# Side-chain swaps in an antibody against a HypC-family chaperone

The target is a HypC/HybG/HupF family hydrogenase formation chaperone from the TACK group of archaea.

Target sequence: MCLGVPAKIVSIDKNTMIGIGDFGGVRRRIDLRLVPNVRVGEYVIVHAGAAIGKIDRREAEKTLSIWMEIMGLMGEESVRKTS

Starting antibody Fv: VH: QVQLVQSGAEVKKPGSSVKVSCKASGGTRRNYILGWVRQAPGQGLEWVGSVMTVIGFANYARKFQGRVTITADKSSNIAYMELTSLRFEDTAVYYCARPYVVRSKEDKSRLHLNLLVWGQGTTVTVSS VL: QSALTQPPSASGSPGQSVTISCTGTYNDVGDFDSISWYQQHAGKVPKLMIFEVNENPSGVPDRFSGSKSGNTASLTVSGLQAEDEADYYCSSSDIFTMLVVFGGGTKLTVL

In silico complex, binder last:
Amino acid sequence: MCLGVPAKIVSIDKNTMIGIGDFGGVRRRIDLRLVPNVRVGEYVIVHAGAAIGKIDRREAEKTLSIWMEIMGLMGEESVRKTS
Amino acid sequence: QVQLVQSGAEVKKPGSSVKVSCKASGGTRRNYILGWVRQAPGQGLEWVGSVMTVIGFANYARKFQGRVTITADKSSNIAYMELTSLRFEDTAVYYCARPYVVRSKEDKSRLHLNLLVWGQGTTVTVSS
Amino acid sequence: QSALTQPPSASGSPGQSVTISCTGTYNDVGDFDSISWYQQHAGKVPKLMIFEVNENPSGVPDRFSGSKSGNTASLTVSGLQAEDEADYYCSSSDIFTMLVVFGGGTKLTVL
């Protein structure tokens, strides 16, 4: 396992410190015990099912952009075409 | 060019289910996002949810969580939206749409969705 | 219940300019930084008119223009024509959750 996966936190169970995070529409359960101050709407890096740090939105979106490109989901040329 | 063609109108009783289909044609990509938008008579547009066709992962607006299932058939290029436990207020036109992900020109780290391509709509009427 | 608030109606005479506003009512899903606009004629499917606040997709004339100040985006329709009579919706999205939000819509009447 070489690379952490970013996720946007969408819910947190404060009793268990298990959260739900989204990454480009892929929803995962995340152990949040290493980032106890994280809030819904913030972003984390996930490794082996656990959040290992907080990251800002810009860094999370950079990684998401790479993932979207590999998956063939970017569509700028379809919307931005000019004659 | 991508075209989205939906199944025909449905008349359903309260408490039943409806399954609307959306077939994509004219594109070269097998992997894409397909979203669903509904519009009740005289009302505005409302997001239902989406599916990512290759991996089959779906997300739903909170209002529909628990009653909607959005799927994609990997062999036919058809997506489906199934809405269960129908109520009178579910009477609406249901559109499928294909979101396109674009990068902001001013901040290239920012990504946004735009609904460029729409299906023709499927009227679902819930009446007793 | 919409996070995006639009006036319910707007009107203008042929040749005039009309501006429709779209105001974010809360910011818990991120920045109010990208707005799209959709046009819908009665009985027809919606059409993307503006994306990224102020960009026109191919085939949409530049008399449809967009702008933003703070939490309010604006669609301006200049050189108003009879066929501009339609409903107009603003929209924002969250790429991480793949969720889309629409404003309540504005009915534009050409007098």
């Amino acid at each position: 396992m070489c690379l952490g996966v970013p996720a946007k936190i969408v819910s947190i169970d404060k009793n268990t410190m298990i959260g739900i995070g989204d990454f480009g529409g892929v929803r995962r359960r995340i152990d949040l015990r290493l980032v106890p101050n994280v809030r819904v709407g913030e972003y984390v890096i996930v490794h082996a099912g656990a959040a290992i740090g907080k990251i800002d939105r810009r860094e999370a979106e950079k990684t998401l952009s790479i993932w979207m490109e590999i998956m063939g989901l970017m569509g700028e040329e379809s919307v931005r075409k000019t004659s | 060019q991508v075209q989205l063609v939906q199944s025909g109108a449905e008349v359903k009783k309260p408490g039943s289910s409806v399954k609307v289909s959306c077939k994509a044609s004219g594109g070269t990509r097998r992997n894409y996002i397909l979203g669903w938008v509904r519009q009740a008579p005289g009302q505005g547009l409302e997001w239902v949810g989406s599916v990512m066709t290759v991996i089959g992962f779906a997300n739903y607006a909170r209002k529909f969580q628990g009653r909607v299932t959005i799927t994609a058939d990997k062999s036919s290029n058809i997506a489906y939206m199934e809405l269960t436990s129908l109520r009178f207020e579910d009477t609406a036109v249901y559109y499928c749409a294909r979101p396109y992900v674009v990068r902001s020109k001013e901040d290239k780290s920012r990504l946004h969705l735009n609904l460029l391509v729409w299906g023709q709509g499927t009227t679902v009427t819930v009446s007793s | 219940q919409s996070a995006l608030t639009q006036p319910p109606s707007a009107s203008g005479s042929p040749g005039q300019s009309v501006t429709i506003s779209c105001t974010g009512t809360y910011n818990d899903v991120g920045d109010f930084d990208s707005i799209s606009w959709y046009q819908q004629h009665a009985g027809k499917v919606p059409k993307l008119m503006i994306f990224e606040v102020n960009e026109n997709p191919s085939g949409v004339p530049d008399r449809f223009s967009g702008s933003k100040s703070g939490n309010t985006a604006s669609l301006t329709v200049s050189g108003l024509q009879a066929e501009d009579e339609a409903d107009y919706y603003c929209s924002s999205s969250d790429i991480f959750t793949m969720l889309v939000v629409f404003g309540g819509g504005t009915k534009l009447t050409v007098l």

The site spans a strand-and-turn patch (Lys8, Asp22 to Arg27, Tyr43), a helix from Arg57 to Met71, and the following stretch to Lys81. Antibody residues carry H: or L: for heavy or light chain and are numbered sequentially along each; unprefixed residues are the target's.

All structures and binding effects here are computed, and only experiments could confirm them. Each candidate is built on and compared with the incumbent, the best design so far.

## H:S104G/L:T97G

What do glycines in both CDR3 loops do?

Prediction: Binding is greatly reduced. H:Ser104 only grazes Arg80, while L:Thr97 rests against Asp22. Glycine removes side chains and may loosen loops, but the candidate has no reliable pose to show what changes.

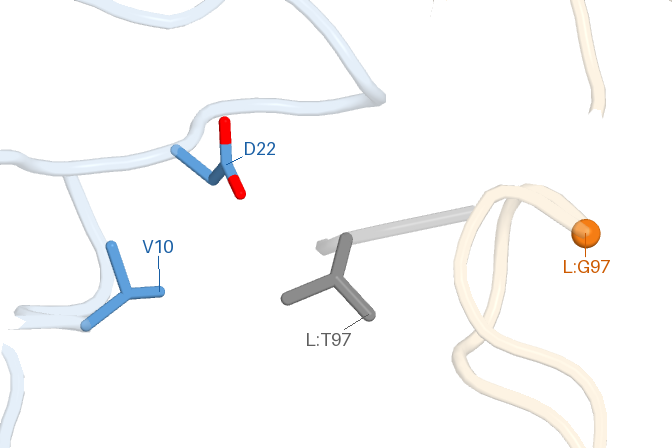
L:T97G overlaid on the incumbent's pose near Val10 and Asp22, with the old side chain gray, the new orange and target residues blue. Only one of the repeated predictions is pictured each time, with dashes for its possible hydrogen bonds; the text goes by what most predictions agree on, which may be fewer bonds.

## H:N31S/L:P57E/L:F96T

How do swaps across three loops fare?

Prediction: Affinity decreases sharply, and the pose is uncertain. In the incumbent, H:Asn31 hydrogen-bonds to the Met71 backbone and L:Pro57 skims Val79. L:Phe96 nestles among Lys8, Phe23, Tyr43, Ala60, Glu61 and Leu64, a space threonine probably cannot fill.

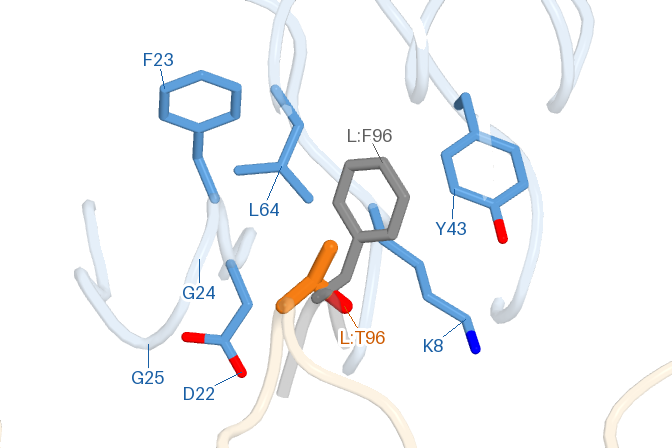
L:F96T overlaid on the incumbent's pose near Lys8, Tyr43 and Leu64.

## H:K105N/L:F96S

What if a lysine and a phenylalanine become neutral and polar?

Prediction: The candidate binds far more weakly, with no dependable pose. Asparagine removes H:Lys105's like charge beside Arg80, but any relief is plausibly outweighed by losing the L:Phe96 ring.

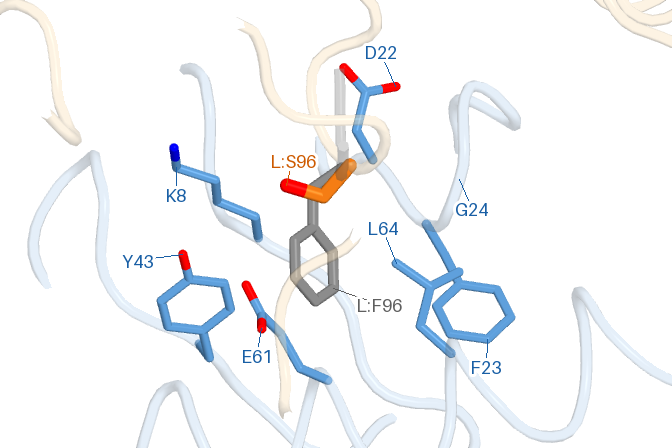
L:F96S overlaid on the incumbent's pose near Phe23, Tyr43 and Leu64.

## H:F57Y/L:F96G

What happens when one ring gains a hydroxyl and another disappears?

Prediction: Binding is much reduced, and no pose is trustworthy. H:Phe57 leans on Val26 from CDR-H2. Glycine could in principle keep L:Phe96's backbone hydrogen bonds to Gly24 and Gly25, but offers none of its side-chain packing.

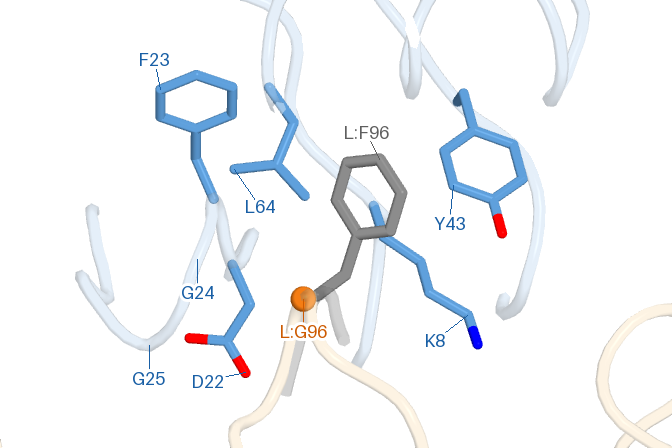
L:F96G overlaid on the incumbent's pose near Gly24, Gly25 and Tyr43.

## H:M52V/H:F57S/H:R103K

How do three smaller heavy-chain residues compare?

Prediction: Affinity drops steeply, leaving the pose unresolved. H:Met52 and H:Phe57 cover Leu73 and Val26 respectively, while H:Arg103 forms salt bridges with Glu69 and Glu76. Lysine keeps the charge but lacks arginine's broad hydrogen-bonding tip, one possible cause.

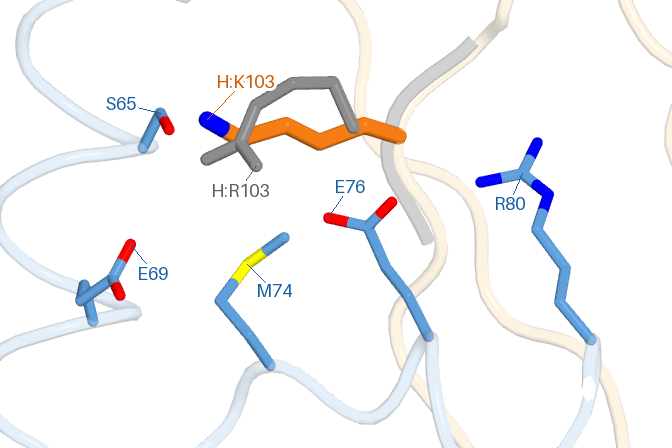
H:R103K overlaid on the incumbent's pose near Glu69, Met74 and Glu76.

## H:F57Y/H:N59H

What do tyrosine and histidine do in CDR-H2?

Prediction: Binding is far weaker. H:Phe57 and H:Asn59 lie against Val26 and Gly25. Larger residues might crowd this turn, although no credible pose emerges to test that.

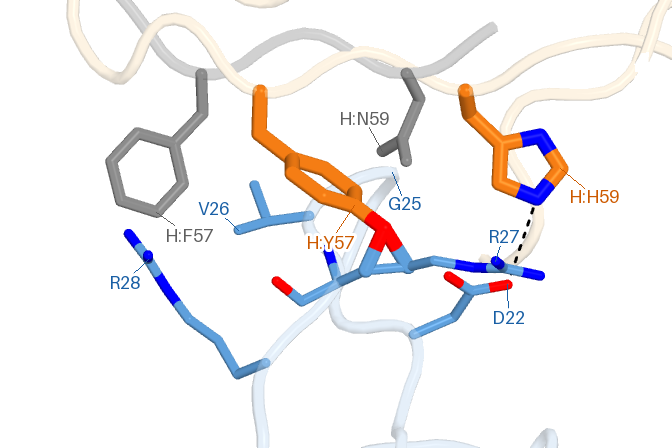
H:F57Y/H:N59H near Asp22, Gly25, Val26 and Arg27.

## H:N59I/L:F96N

What if polar and hydrophobic character trade places?

Prediction: Affinity decreases greatly, again without a reliable pose. Isoleucine removes the H:Asn59 amide beside Gly25, and asparagine likely matches L:Phe96's largely hydrophobic surroundings poorly.

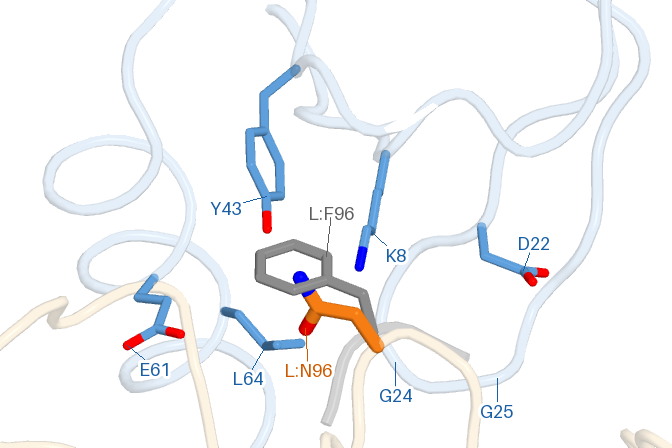
L:F96N overlaid on the incumbent's pose near Lys8, Tyr43 and Leu64.

## H:R103M/L:T97E

How does a more negative binder fare?

Prediction: Binding is reduced, and the pose is doubtful. Methionine cannot make H:Arg103's salt bridges, and glutamate replacing L:Thr97 may repel Asp22. The starting design remains the incumbent.

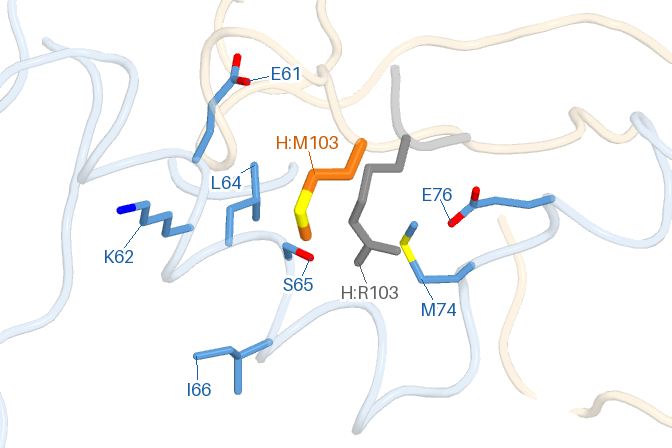
H:R103M overlaid on the incumbent's pose near Ser65, Met74 and Glu76.

## H:F57S/H:N114F

What if CDR-H2 loses a ring and CDR-H3 gains one?

Prediction: Binding is improved, and both swaps are carried forward. H:Ser57 hydrogen-bonds to the Gly25 backbone, while H:Met52 now packs against Val26. H:Phe114 reaches hydrophobic Val79, where asparagine had no lasting contact. Either swap could offset the lost H:Arg29–Glu77 salt bridge. Serine's presence here also suggests that it alone does not explain the H:M52V/H:F57S/H:R103K result.

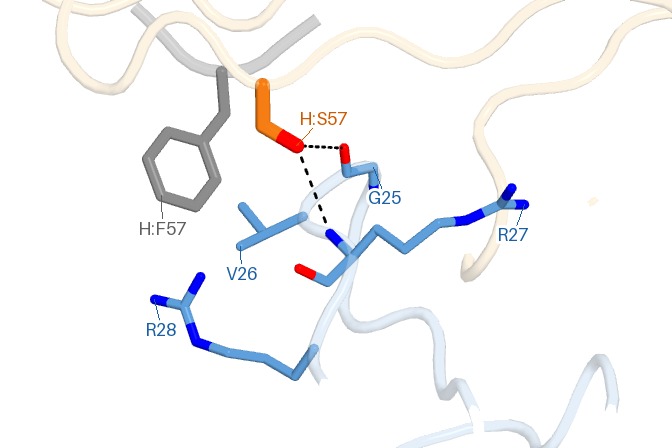
H:F57S near Gly25, Val26 and Arg27.

## H:N59V/L:P57Y

What do valine in CDR-H2 and tyrosine in CDR-L2 change?

Prediction: The candidate binds more weakly. In this incumbent H:Asn59 hydrogen-bonds to Asp22; valine merely rests on Gly25. L:Tyr57 packs against Val79 more than proline does, but H:Leu116 loses its contact there, so the ring may just displace existing packing.

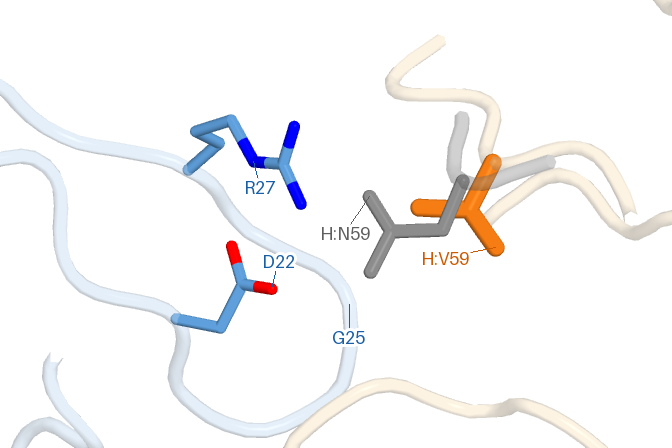
H:N59V near Asp22, Gly25 and Arg27.

## H:I55F/H:S109D

How does an added ring with an added acid perform?

Prediction: Affinity increases, making this the incumbent. H:Ile55 only brushes Val26, whereas H:Phe55 covers Val26 and Met71. H:Asp109 turns serine's hydrogen bond to Arg58 into a salt bridge and stays against Lys62. Both changes look complementary, although H:Arg29 loses its hydrogen bonds to the Gly72 and Met74 backbone.

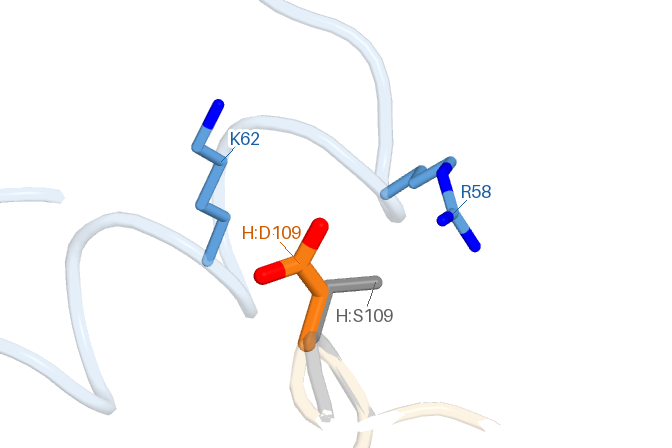
H:S109D near Arg58 and Lys62.

## H:Y32R/H:Y100I/H:D109E

What follows from replacing two tyrosines and lengthening the acid?

Prediction: Binding is greatly reduced. H:Arg32 packs against Leu73 and H:Ile100 against Gly75 and Val79, where the tyrosines had marginal contact, and H:Glu109 retains the Arg58 bridge. However, hydrogen bonds from H:Asn31 to Met71 and from H:Leu111 to Glu61 vanish, suggesting that the loops sit less well.

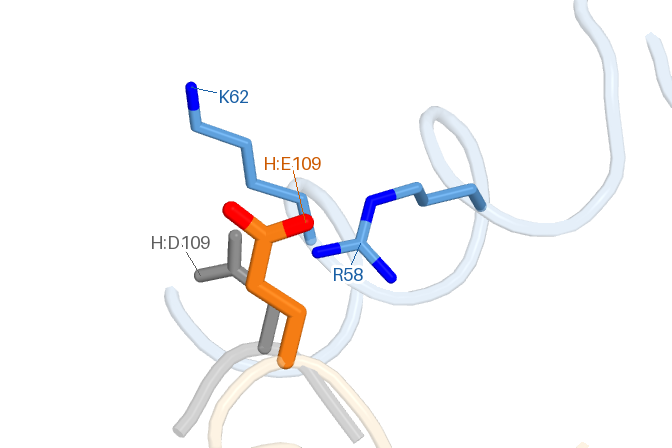
H:D109E near Arg58 and Lys62.

## H:A58I/L:D94G/L:T97G

What happens with more bulk in CDR-H2 and less in CDR-L3?

Prediction: Affinity decreases sharply. H:Ile58 scarcely reaches Gly25 and Arg27, which alanine misses. L:Gly97 exchanges packing on Asp22 for a backbone hydrogen bond. Losing the L:Asp94–Lys8 salt bridge and H:Leu111's hold on Glu61 probably costs more.

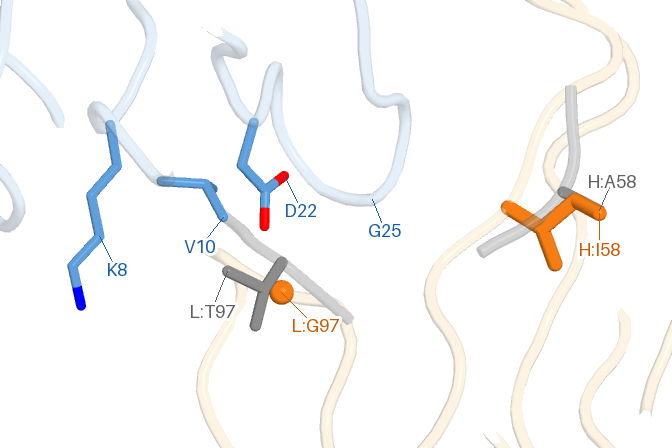
L:T97G and H:A58I near Lys8, Asp22 and Gly25.

## H:F55L/L:D94Y/L:T97S

How do leucine, tyrosine and serine compare at these contacts?

Prediction: The candidate binds much more weakly. H:Leu55 keeps Met71 but loses Val26. L:Tyr94 replaces the salt bridge with hydrogen bonds to Lys8 and Tyr43, and L:Ser97 hydrogen-bonds to Asp22. These bonds apparently fail to compensate, and H:Leu111 also leaves Glu61 and Leu64.

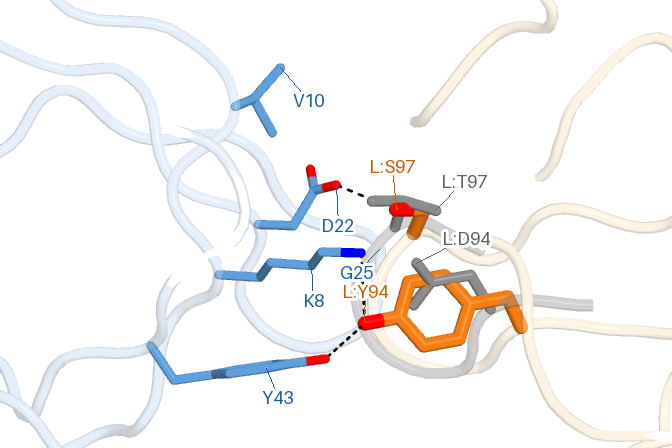
L:D94Y/L:T97S near Lys8, Asp22 and Tyr43.

## H:Y100Q/H:S104G/L:S34D

What do swaps at the fringe of the interface do?

Prediction: Binding is improved, and all three enter the incumbent. H:Gln100 and H:Gly104 remain marginal, near Gly75 and Arg80 respectively, and L:Asp34, like serine, has no stable target contact. H:Arg29 regains its hydrogen bonds to the Gly72 and Met74 backbone, but direct contacts do not explain the gain. Tolerance of H:S104G here casts suspicion on L:T97G in the first candidate.

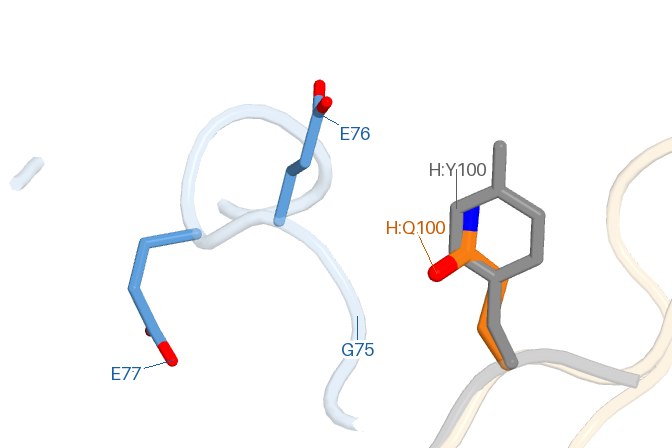
H:Y100Q near Gly75, Glu76 and Glu77.

## H:R103K/L:G30E/L:M98A

What if lysine replaces arginine alongside two light-chain swaps?

Prediction: Affinity falls substantially. H:Lys103 keeps the Glu69 bridge but loses arginine's hydrogen bond to Ser65. L:Ala98 gives up most of methionine's packing on Gly24 and Gly25, while L:Glu30, replacing a noncontacting glycine, hardly reaches Arg57. Either loss could contribute.

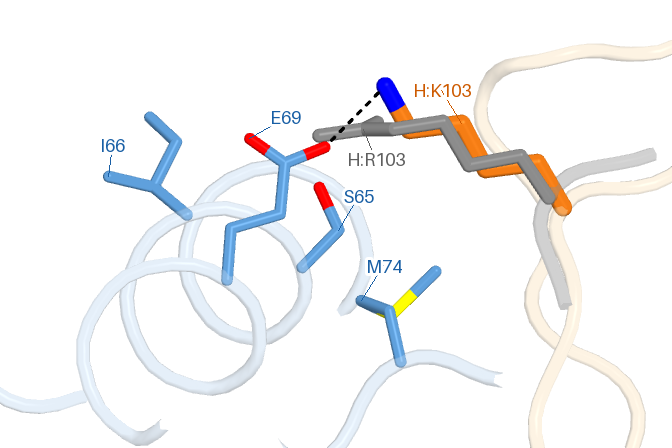
H:R103K near Ser65, Glu69 and Met74.

## The resulting design

The best design carries H:I55F/H:F57S/H:Y100Q/H:S104G/H:S109D/H:N114F/L:S34D. It is predicted to bind far more tightly than the start, with a confidently modelled interface.

Final sequence: VH: QVQLVQSGAEVKKPGSSVKVSCKASGGTRRNYILGWVRQAPGQGLEWVGSVMTVFGSANYARKFQGRVTITADKSSNIAYMELTSLRFEDTAVYYCARPQVVRGKEDKDRLHLFLLVWGQGTTVTVSS VL: QSALTQPPSASGSPGQSVTISCTGTYNDVGDFDDISWYQQHAGKVPKLMIFEVNENPSGVPDRFSGSKSGNTASLTVSGLQAEDEADYYCSSSDIFTMLVVFGGGTKLTVL

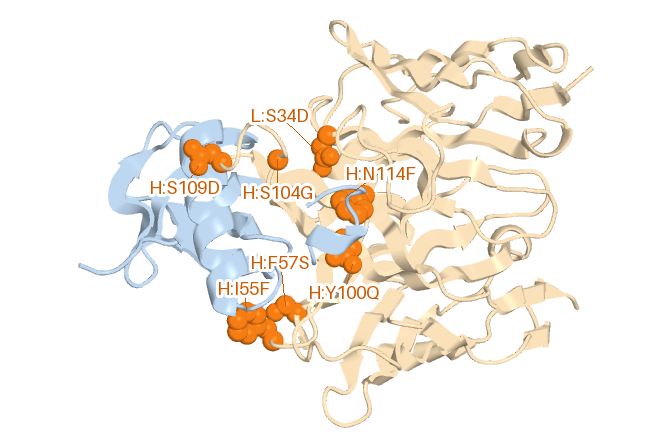
The final complex, with the target pale blue, the binder pale orange and side chains differing from the start as orange spheres.

## What this target wants

Every candidate combines swaps, so individual preferences are inferences.

At the strand-and-turn patch, the predictions favor the aromatic L:Phe96, acidic L:Asp94 opposite Lys8, L:Thr97 beside Asp22 and the long L:Met98 over the glycines. H:Asn59 supplies polar contacts to Asp22 and Arg27, with small H:Ser57 nearby.

Along the helix, they favor complementary charges: H:Asp107 and H:Asp109 for Arg58, H:Arg110 for Glu61 and H:Arg103 for Glu69. Hydrophobic H:Leu111 covers Leu64, and H:Phe55 covers Met71. Around the helix end and beyond, H:Arg29 and H:Asn31 bond to the target's backbone, H:Phe114 packs against Val79, and light-chain acids meet Arg80 and Lys81.

The predictions argue against shrinking L:Phe96, replacing H:Arg103 even with lysine, neutralizing L:Asp94, or changing H:Asn59 or L:Thr97 to the residues tried. They also disfavor new contacts that come at the expense of H:Leu111's backbone hydrogen bond to Glu61.